# Variants of an antibody Fv against a phosphopantetheine-binding protein

The target is a phosphopantetheine-binding protein from Alphaproteobacteria.

Target sequence: MTELEIELRALIIEVLNLEDLTEDEIGVEDDLFSDDGIALDSIDALELGVAVQKKYGVKLEPKDEKLQKYFQNIRLLAELIEMRR

Starting Fv, numbered sequentially along each chain: VH: QVQLVQSGAEVKKPGASVKVSCKAFGYTFSKYILHWVRQAPGQGLEWVGWIYFKIDETNYAQKFQGRVTMTRDTSISTAYMELSRLRSDDTAVYYCARASYRSRALVIWGQGTMVTVSS VL: DIQMTQSPSSVSASVGDRVTIACRASESISKRLNWYQQRPGKAPQLLIYAASSLQSGVPSRFSGSGSGTDFTLTINSLQPEDFATYYCQQTLGLPVTFGGGTKLEIK

Predicted structure:
């Protein structure tokens, strides 16, 4: 698990106010949006995109269909950030 | 006391615009999503859209896209919904409602603003 | 868009009755469903969130159940103040959508 992946995990919990989860409860390959995974919704996706853009200085649009696959889990999101920063 | 207080009833002619205000009391206005929901006489609830102050985003139902604008003035804790090119089927009570952050439930509702569009 | 279908559109019942109202989503929404009560001339009020969680201050005679696409609101031992219209609402996706409502009338 990379340093960026660790940071993203903490960011997701803090920004999305996931009070019931600790960092140890989120795997970097866990699906962020599936019912079996973290179960985030479309509003969470918008908020996460804004937070990532601000923290890492990258341009991301969660509604952009070309980028949506990278929001599936922490590992993919970290790959996108590395490509764009 | 968390409370949403809306502006008074409006009567408009077709083609005009209306701007409804929603003033928040007792909470930090900038943290929450504010929804606008309307209800035509004798009809059900219809979502108009939301404004999410935290991330400065809006989202409108497709039937209102291009006719509705949701804005805010944080200095007076007030949100606005403006609907343009009014027609008679826009006659409704317009509610503002604050969503709970995680459940997305509309926990706090304004009292409603009746907008009547008639020639 | 996620379409919400409520049934029945109206129901007549007597004080003391048990009433069940159904709500169906056009696709799975897990437990992301809320129930509202609207008395005549009033703004809606939240009853139940997350399919089955009772909002603070709501009497225990109200209960919600379901997951996926099929949900129910149950009122045990109907009281005079329960004659109102009830709406379900999904919270999974945008646009936000409501069911068409169920009007509960005195028999």
């Amino acid at each position: 698990m990379t340093e960026l992946e660790i940071e993203l995990r903490a960011l997701i919990i803090e920004v999305l106010n996931l009070e019931d989860l600790t960092e140890d409860e989120i795997g970097v390959e866990d699906d962020l949006f599936s019912d079996d995974g973290i179960a985030l919704d479309s509003i969470d996706a918008l908020e996460l995109g804004v937070a990532v853009q601000k923290k890492y200085g990258v341009k991301l649009e969660p509604k952009d269909e070309k980028l949506q696959k990278y929001f599936q889990n922490i590992r993919l999101l970290a790959e996108l950030i590395e490509m764009r920063r | 006391q968390v409370q949403l207080v809306q502006s008074g009833a409006e009567v408009k002619k077709p083609g005009a615009s209306v701007k409804v205000s929603c003033k928040a009391f007792g909470y930090t206005f900038s943290k929450y999503i504010l929804h606008w929901v309307r209800q035509a006489p004798g009809q059900g609830l219809e979502w108009v859209g939301w404004i999410y102050f935290k991330i400065d985003e809006t989202n409108y139902a497709q039937k209102f896209q291009g006719r509705v604008t949701m804005t805010r003035d944080t200095s007076i804790s007030t949100a606005y919904m403006e609907l343009s090119r009014l027609r008679s089927d826009d006659t409704a009570v317009y509610y503002c409602a604050r969503a709970s952050y995680r459940s997305r439930a509309l926990v706090i509702w304004g009292q409603g603003t009746m907008v009547t569009v008639s020639s | 868009d996620i379409q919400m279908t409520q049934s029945p559109s109206s129901v007549s019942a007597s004080v003391g009755d048990r009433v069940t109202i159904a709500c169906r989503a056009s696709e799975s929404i897990s437990k992301r469903l809320n129930w509202y009560q609207q008395r005549p001339g009033k703004a809606p009020q939240l009853l139940i969130y997350a399919a089955s969680s009772l909002q603070s201050g709501v009497p225990s005679r109200f209960s919600g159940s379901g997951s996926g696409t099929d949900f129910t609101l149950t009122i045990n031992s109907l009281q005079p103040e329960d004659f109102a219209t009830y709406y379900c609402q999904q919270t999974l996706g945008l646009p936000v959508t409501f069911g068409g409502g169920t009007k509960l009338e005195i028999k």

All structures and effects below are computed predictions, not measurements, and real binding may differ.

## 1. VH p.Arg104Lys

VH Arg104, in CDR-H3, forms salt bridges with target Asp41 and Asp44 and lies against target Ile43. Relative to the starting design, p.Arg104Lys is predicted to be detrimental to binding. No reliable complex is obtained. Lysine keeps the charge, so the aspartates probably need the broad guanidinium group of arginine, which can donate hydrogen bonds in several directions. The starting design remains the current lead.

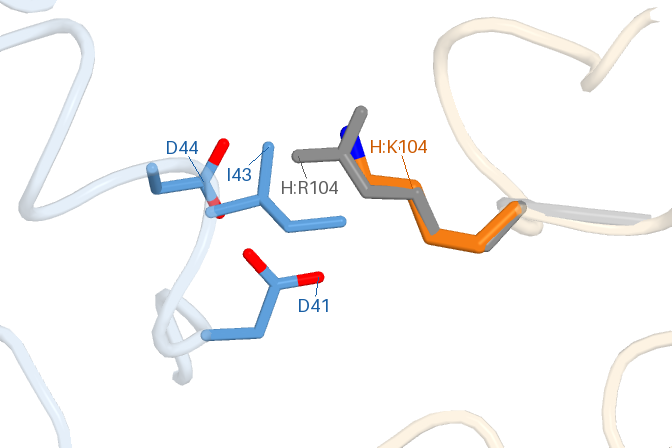
VH p.Arg104Lys is overlaid on the earlier pose, with the old side chain in gray, the new one in orange, and target Asp41, Ile43 and Asp44 in blue. Each close-up shows one of several predicted models, with close polar atoms joined by dashes; the discussion ignores those that don't recur across predictions.

## 2. VL p.Val96Thr

VL Val96, in CDR-L3, has no consistent contact with the target. After p.Val96Thr, the binder is expected to roughly match the current lead in affinity. Threonine also stays clear of the target, although VL Leu94 now meets target Ser42. A polar side chain of similar shape seems tolerated here, but the variant is not adopted.

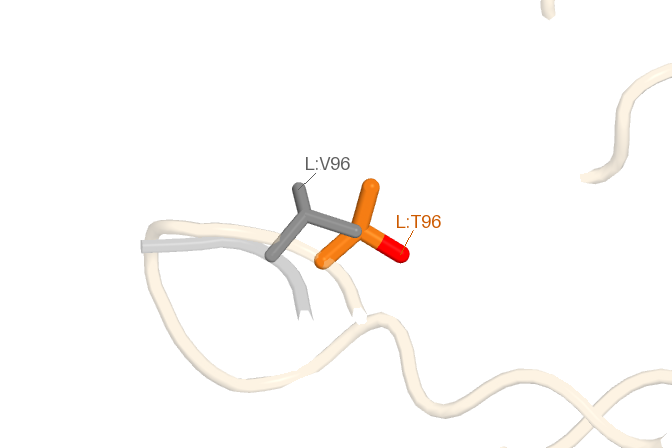
VL p.Val96Thr is shown, with no target residue near enough to draw.

## 3. VH p.Tyr101Glu and p.Arg104Gly

In CDR-H3, VH Tyr101 hydrogen-bonds to the target's Val15 backbone and Glu47 and rests on its Asn17, while VH Arg104 pairs with target Asp41 and Asp44. Following these mutations, the Fv is predicted to bind more weakly, and both are dropped. The new contacts are uncertain. Glycine cannot make the salt bridges and glutamate may repel target Glu47, so either could be responsible.

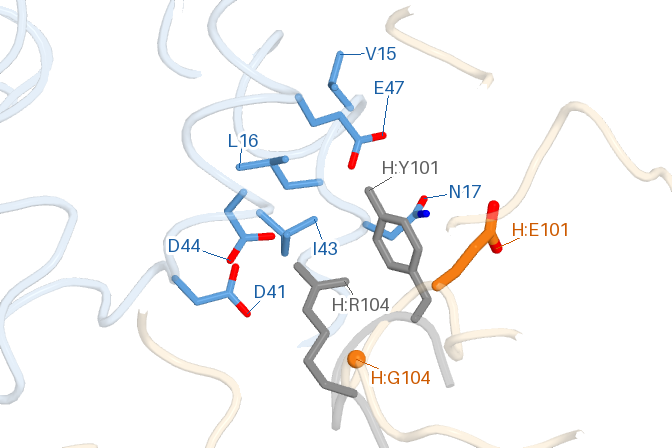
VH p.Tyr101Glu and p.Arg104Gly appear with target residues including Val15, Asp41, Asp44 and Glu47.

## 4. VH p.Lys54Arg

VH Lys54, in CDR-H2, hydrogen-bonds to the target's Val15 backbone and lies along its Glu47, forming a salt bridge. In the p.Lys54Arg variant, the modelled interaction is weakened, so lysine stays. No dependable binding geometry emerges. With charge unchanged, the likely explanation is that a compact ammonium group fits between these partners better than a guanidinium does.

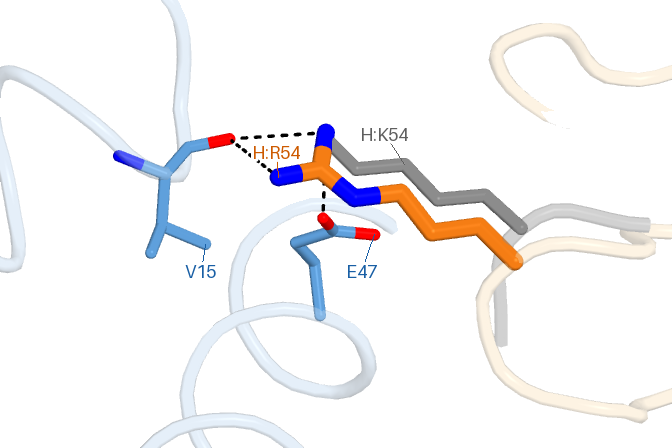
VH p.Lys54Arg is drawn with target Val15 and Glu47.

## 5. VH p.Ile33Phe and VL p.Arg32Ser

VH Ile33, in CDR-H1, makes a hydrophobic contact with target Ile43. VL Arg32, in CDR-L1, touches target Ala39 and hydrogen-bonds to the backbone there and at target Leu40. Relative to the current lead, the pair is expected to be detrimental to binding and is set aside. The Fv cannot be placed with confidence. Phenylalanine may crowd target Ile43, and serine is probably too short to reach the target loop.

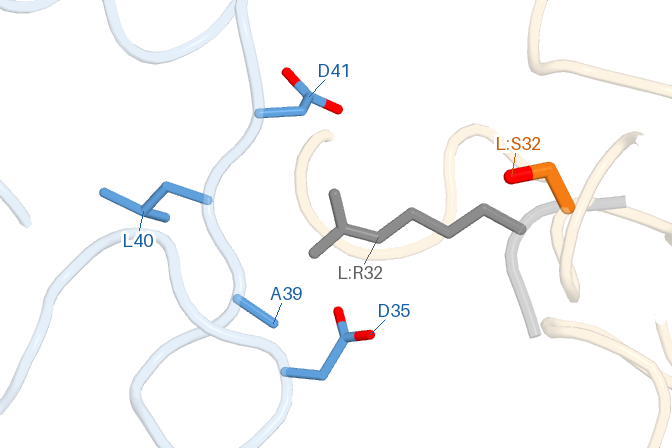
VL p.Arg32Ser is shown beside target Asp35, Ala39, Leu40 and Asp41.

## 6. VH p.Tyr101Leu, VH p.Arg102Thr and VL p.Arg32Tyr

VH Tyr101 contacts target Val15, Asn17 and Glu47. VH Arg102 hydrogen-bonds to the target's Leu16 backbone, leans on its Leu18 and pairs with its Asp44. VL Arg32 holds the backbone of target Ala39 and Leu40. After these mutations, the binder is predicted to bind more loosely, and the current lead stands. The complex is poorly defined. Losing both arginines plausibly costs attraction to this acidic surface, though the individual effects cannot be separated.

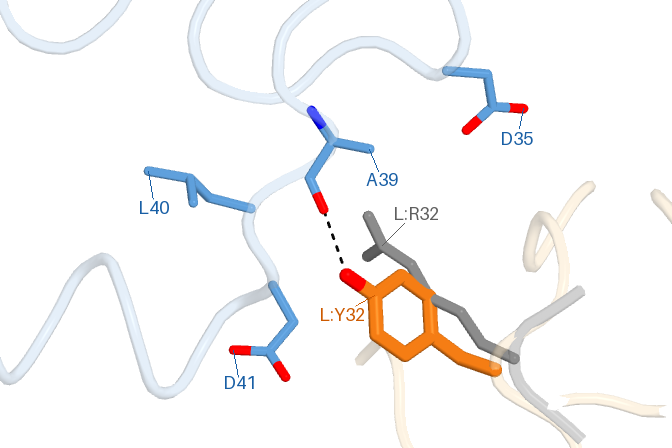
VL p.Arg32Tyr is shown beside target Asp35, Ala39, Leu40 and Asp41.

## 7. VL p.Ser30Gly and p.Leu92Asp

VL Ser30, in CDR-L1, sits against target Asp35, and VL Leu92, in CDR-L3, grazes target Asp41 and Ser42. Relative to the current lead, the mutations are predicted to be about neutral for binding. Glycine only brushes target Asp35, as aspartate does target Ser42. Both positions seem peripheral, which may explain why even an added negative charge is tolerated. Neither mutation is kept.

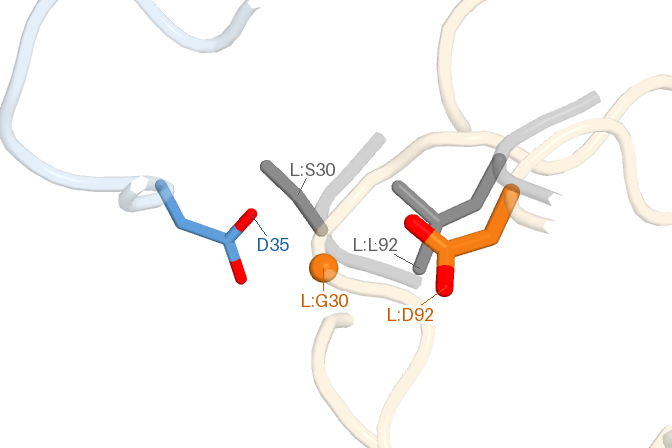
VL p.Leu92Asp and p.Ser30Gly appear with target Asp35.

## 8. VH p.Phe53Ser, p.Thr58Ile and p.Tyr101Arg

VH Phe53 and Thr58, in CDR-H2, make no lasting target contact, whereas VH Tyr101 engages target Val15, Asn17 and Glu47. After these mutations, the binder is expected to gain affinity, and this variant becomes the current lead.

VH Arg101 keeps the contacts with the target's Val15 backbone and Asn17, and replaces the hydrogen bond to its Glu47 with a salt bridge. Elsewhere, VH Glu57 gains a salt bridge with target Lys63, and VH Trp50 leaves target Leu46. Better charge pairing may underlie the gain, but the CDR-H2 mutations could also contribute by adjusting their loop.

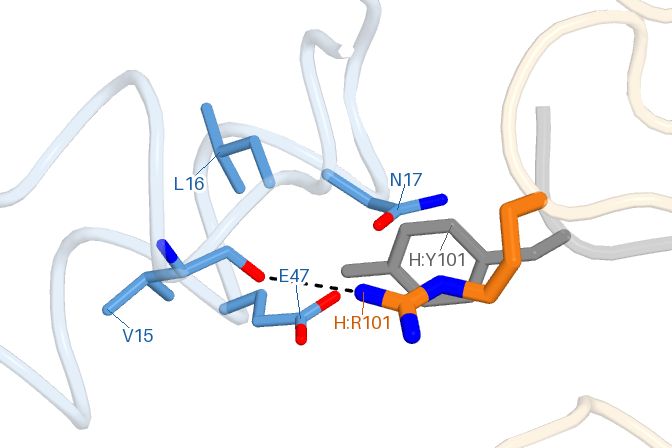
VH p.Tyr101Arg is drawn with target Val15, Leu16, Asn17 and Glu47.

## 9. VH p.Ile33Tyr

VH Ile33 rests against Ile43 on a target helix. Following p.Ile33Tyr, the Fv is predicted to bind far more weakly, so isoleucine is retained. There is no trustworthy model of the new contacts. An aromatic ring is probably too bulky for this spot, a reading that also fits the phenylalanine in variant 5.

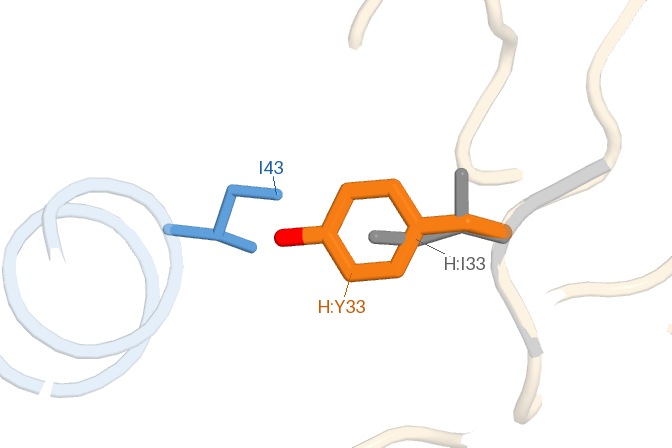
VH p.Ile33Tyr is overlaid on the earlier pose beside target Ile43.

## 10. VH p.Arg102Phe

VH Arg102 links the target's Leu16 backbone, Leu18 side chain and Asp44 carboxylate. In the p.Arg102Phe variant, the computed interaction is greatly weakened, and the mutation is discarded. The bound arrangement is unresolved. Phenylalanine could in principle cover target Leu18, but it supplies neither the hydrogen bond nor the salt bridge, suggesting that the polar contacts matter most here.

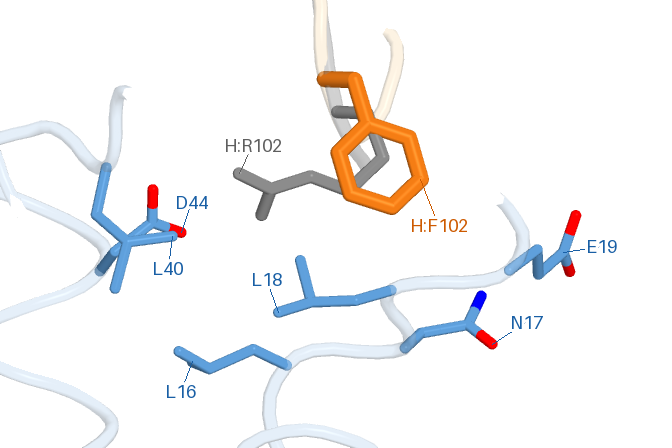
VH p.Arg102Phe appears with target residues including Leu16, Leu18 and Asp44.

## 11. VH p.Arg104Lys and VL p.Arg32Thr

VH Arg104 spans target Asp41, Ile43 and Asp44, and VL Arg32 hydrogen-bonds to the adjoining backbone of target Ala39 and Leu40. After both mutations, the binder is expected to bind much more loosely, and neither is kept. The prediction does not settle on a complex. This lysine is already unfavorable alone in variant 1, and the short threonine may add to the cost by giving up the backbone bonds.

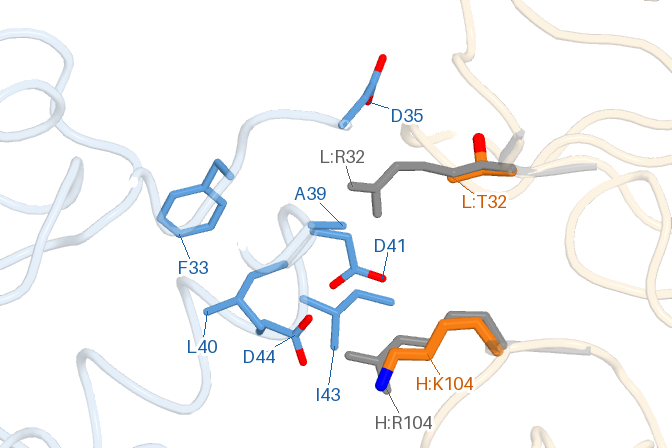
VH p.Arg104Lys and VL p.Arg32Thr are overlaid on the earlier pose near target Ala39, Leu40, Asp41 and Asp44.

## 12. VH p.Glu57Asp and p.Arg104His

VH Glu57 pairs with target Lys63, and VH Arg104 with target Asp41 and Asp44. Relative to the current lead, these mutations are predicted to be very detrimental to binding and are rejected. New contacts cannot be assigned. Histidine is shorter than arginine and mostly uncharged at neutral pH, so it probably serves the target aspartates poorly. Shortening VH Glu57 may also contribute.

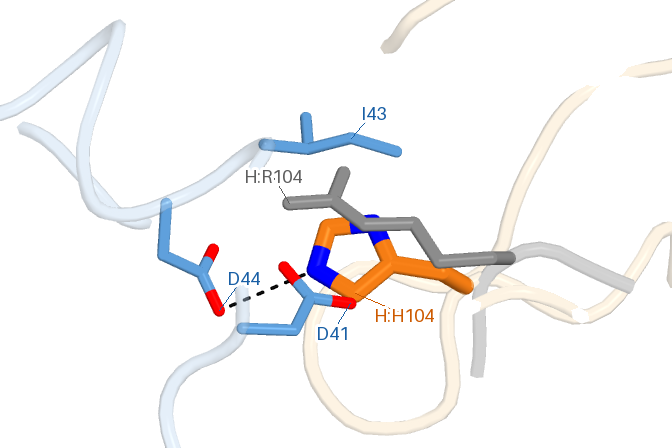
VH p.Arg104His is shown with target Asp41, Ile43 and Asp44.

## 13. VH p.Arg101Leu and VL p.Val96Thr

VH Arg101 hydrogen-bonds to the target's Val15 backbone, touches its Asn17 and forms a salt bridge with its Glu47. VL Val96 has no stable target contact. After these mutations, the binder is expected to show a gain in affinity, and both enter the current lead.

VH Leu101 keeps only the contact with target Asn17, and VL Thr96 stays off the target. VL Leu94 gains packing against target Ile43, while the salt bridge from VH Glu57 to target Lys63 disappears. Since p.Val96Thr is neutral in variant 2, leucine is the likelier cause, although the background differs. The contacts do not readily explain the gain. Possibly VH Lys54 already satisfies target Val15 and Glu47, making another cation there redundant.

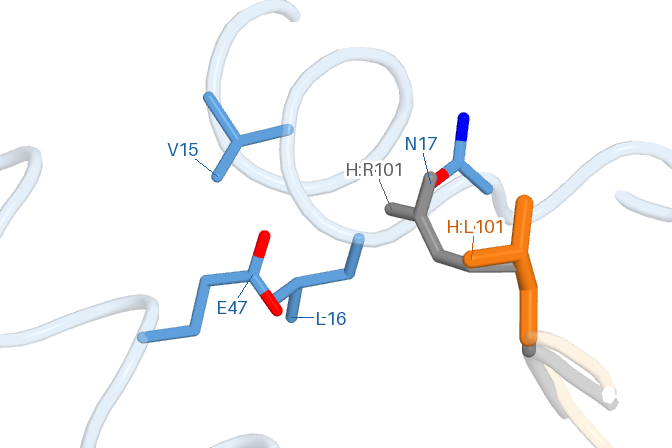
VH p.Arg101Leu is drawn with target Val15, Leu16, Asn17 and Glu47.

## 14. VH p.Leu101Arg and VL p.Leu92Trp

VH Leu101 lies against target Asn17, and VL Leu92 has no persistent contact in the current lead. Following these mutations, the Fv is predicted to bind more weakly, so both leucines stay. Arginine regains its bonds to target Val15 and Glu47 but loses the packing with target Asn17. Tryptophan merely skims target Phe33, Asp35 and Ala39 to Ser42. The result fits a preference for leucine at VH 101, though the bulky indole could equally be at fault.

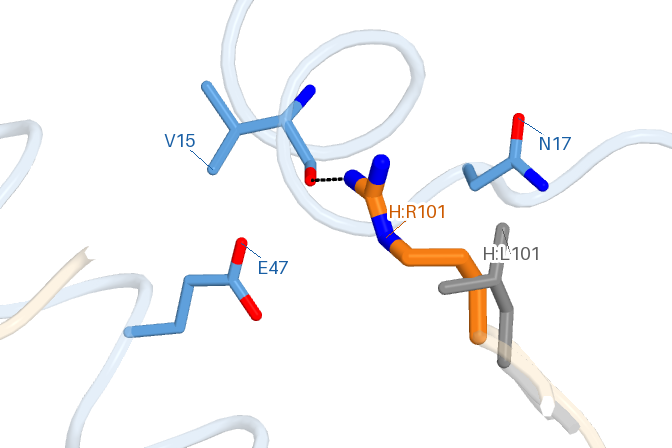
VH p.Leu101Arg appears with target Val15, Asn17 and Glu47.

## 15. VL p.Pro95Thr

VL Pro95, in CDR-L3, makes no sustained contact with the target. After p.Pro95Thr, the binder is predicted to bind more tightly and becomes the current lead. Threonine does not engage the target either, but packing appears between VH Trp50 and target Ile43, VL Arg32 and target Asp41, and VL Leu94 and target Leu46. The effect seems indirect: proline restricts the backbone, and replacing it may let the loop and its neighbors settle closer to the target.

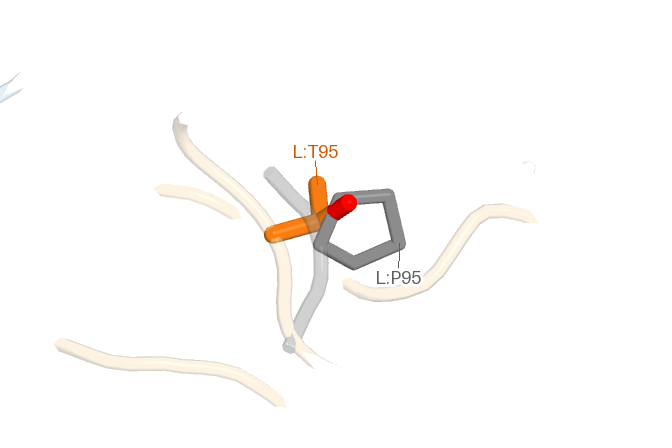
VL p.Pro95Thr is shown, with no target residue within drawing range.

## 16. VH p.Ile55Asn, VH p.Leu101Ile and VL p.Leu92Phe

VH Ile55, in CDR-H2, covers Leu46, Glu47 and Val50 on a target helix. VH Leu101 meets target Asn17, and VL Leu92 grazes target Asp41. In this variant, the modelled interaction is greatly weakened, and the current lead is unchanged.

VH Asn55 scarcely reaches target Glu47, whereas VH Ile101 still meets target Asn17. VH Tyr52 loses its packing with target Ile43, VH Lys54 its packing with target Glu47, and VH Arg102 its bond to the target's Leu16 backbone. A backbone hydrogen bond from VL Phe92 to target Ser42 and a salt bridge from VH Lys31 to target Glu19 do not compensate. Lost hydrophobic cover on the helix is the most plausible cause, although p.Ile55Asn is not tested alone.

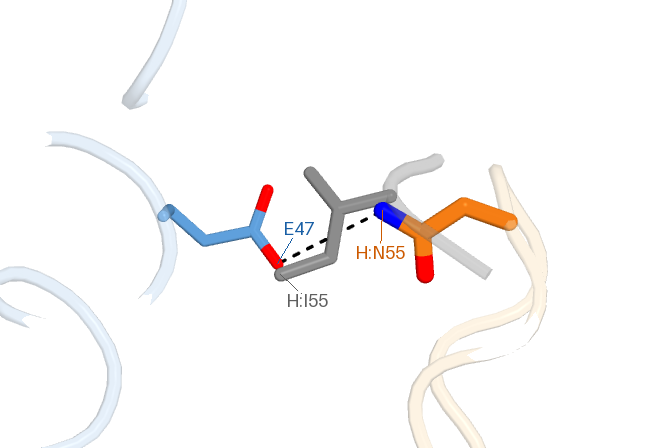
VH p.Ile55Asn is shown near target Glu47, with the earlier binder overlaid on the new pose.

## 17. VL p.Ser30Gly, p.Arg32Asn and p.Gly93Arg

In the current lead, VL Ser30 hydrogen-bonds to target Asp35. VL Arg32 binds the target's Ala39 and Leu40 backbone and forms a salt bridge with its Asp41, while VL Gly93 brushes target Ser42 and Ile43. Together, the mutations are expected to be detrimental to binding and are not retained.

VL Gly30, Asn32 and Arg93 make only glancing contact with target Asp35, Asp41 and Ser42, respectively. VL Leu92 gains packing with target Asp41 and backbone hydrogen bonds with target Ser42. Because p.Ser30Gly is tolerated within variant 7, the loss of VL Arg32 is the stronger suspect, though p.Gly93Arg may also strain its loop.

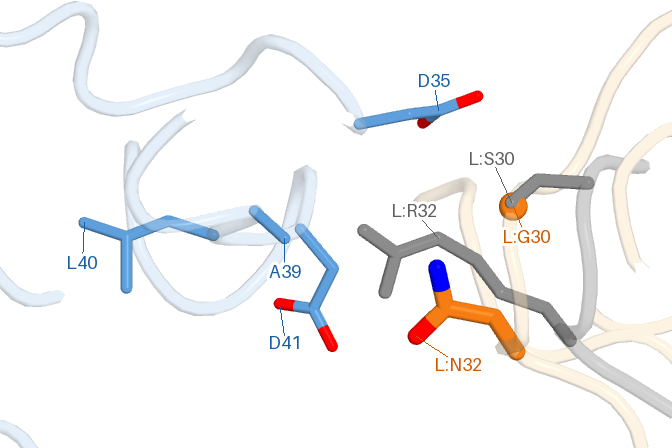
VL p.Arg32Asn and p.Ser30Gly appear with target Asp35, Ala39, Leu40 and Asp41.

## Overall best design and target preferences

Variant 15 ranks highest and is predicted to bind far better than the starting Fv. It carries VH p.Phe53Ser, p.Thr58Ile and p.Tyr101Leu, with VL p.Pro95Thr and p.Val96Thr, and its interface is modelled with confidence.

Final sequence: VH: QVQLVQSGAEVKKPGASVKVSCKAFGYTFSKYILHWVRQAPGQGLEWVGWIYSKIDEINYAQKFQGRVTMTRDTSISTAYMELSRLRSDDTAVYYCARASLRSRALVIWGQGTMVTVSS VL: DIQMTQSPSSVSASVGDRVTIACRASESISKRLNWYQQRPGKAPQLLIYAASSLQSGVPSRFSGSGSGTDFTLTINSLQPEDFATYYCQQTLGLTTTFGGGTKLEIK

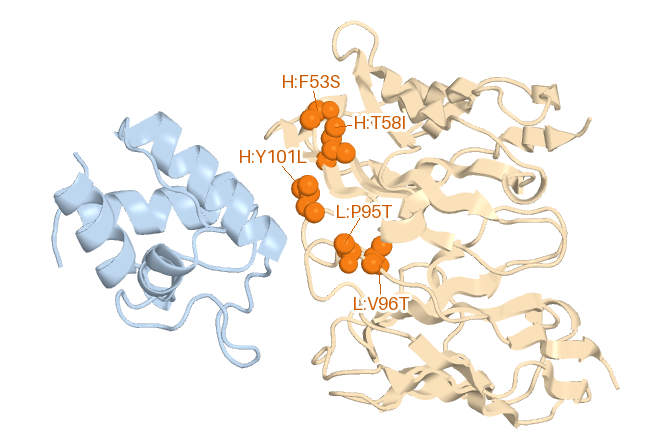
The final complex shows the target in pale blue, the binder in pale orange and the side chains that differ from the start as orange spheres.

The predictions favor a binder that meets the target's acidic residues and exposed backbone with particular cations. These are arginine at VH 102, VH 104 and VL 32, around target Asp41 and Asp44, and lysine at VH 54, which joins VH Tyr52 at target Glu47. The case for VL Arg32 rests only on combined mutations.

The hydrophobic helix face formed by target Ile43, Leu46 and Val50 appears to suit isoleucine at VH 33 and VH 55, supported by VH Trp50 and VL Leu94. Leucine seems sufficient at VH 101, and threonine is favored over proline at VL 95, just outside the contact surface.

The predictions argue against aromatic rings at VH 33 or VH 102 and, less firmly, a polar residue at VH 55. They also disfavor exchanging lysine and arginine at VH 54 or VH 104, where positive charge alone does not appear to be enough.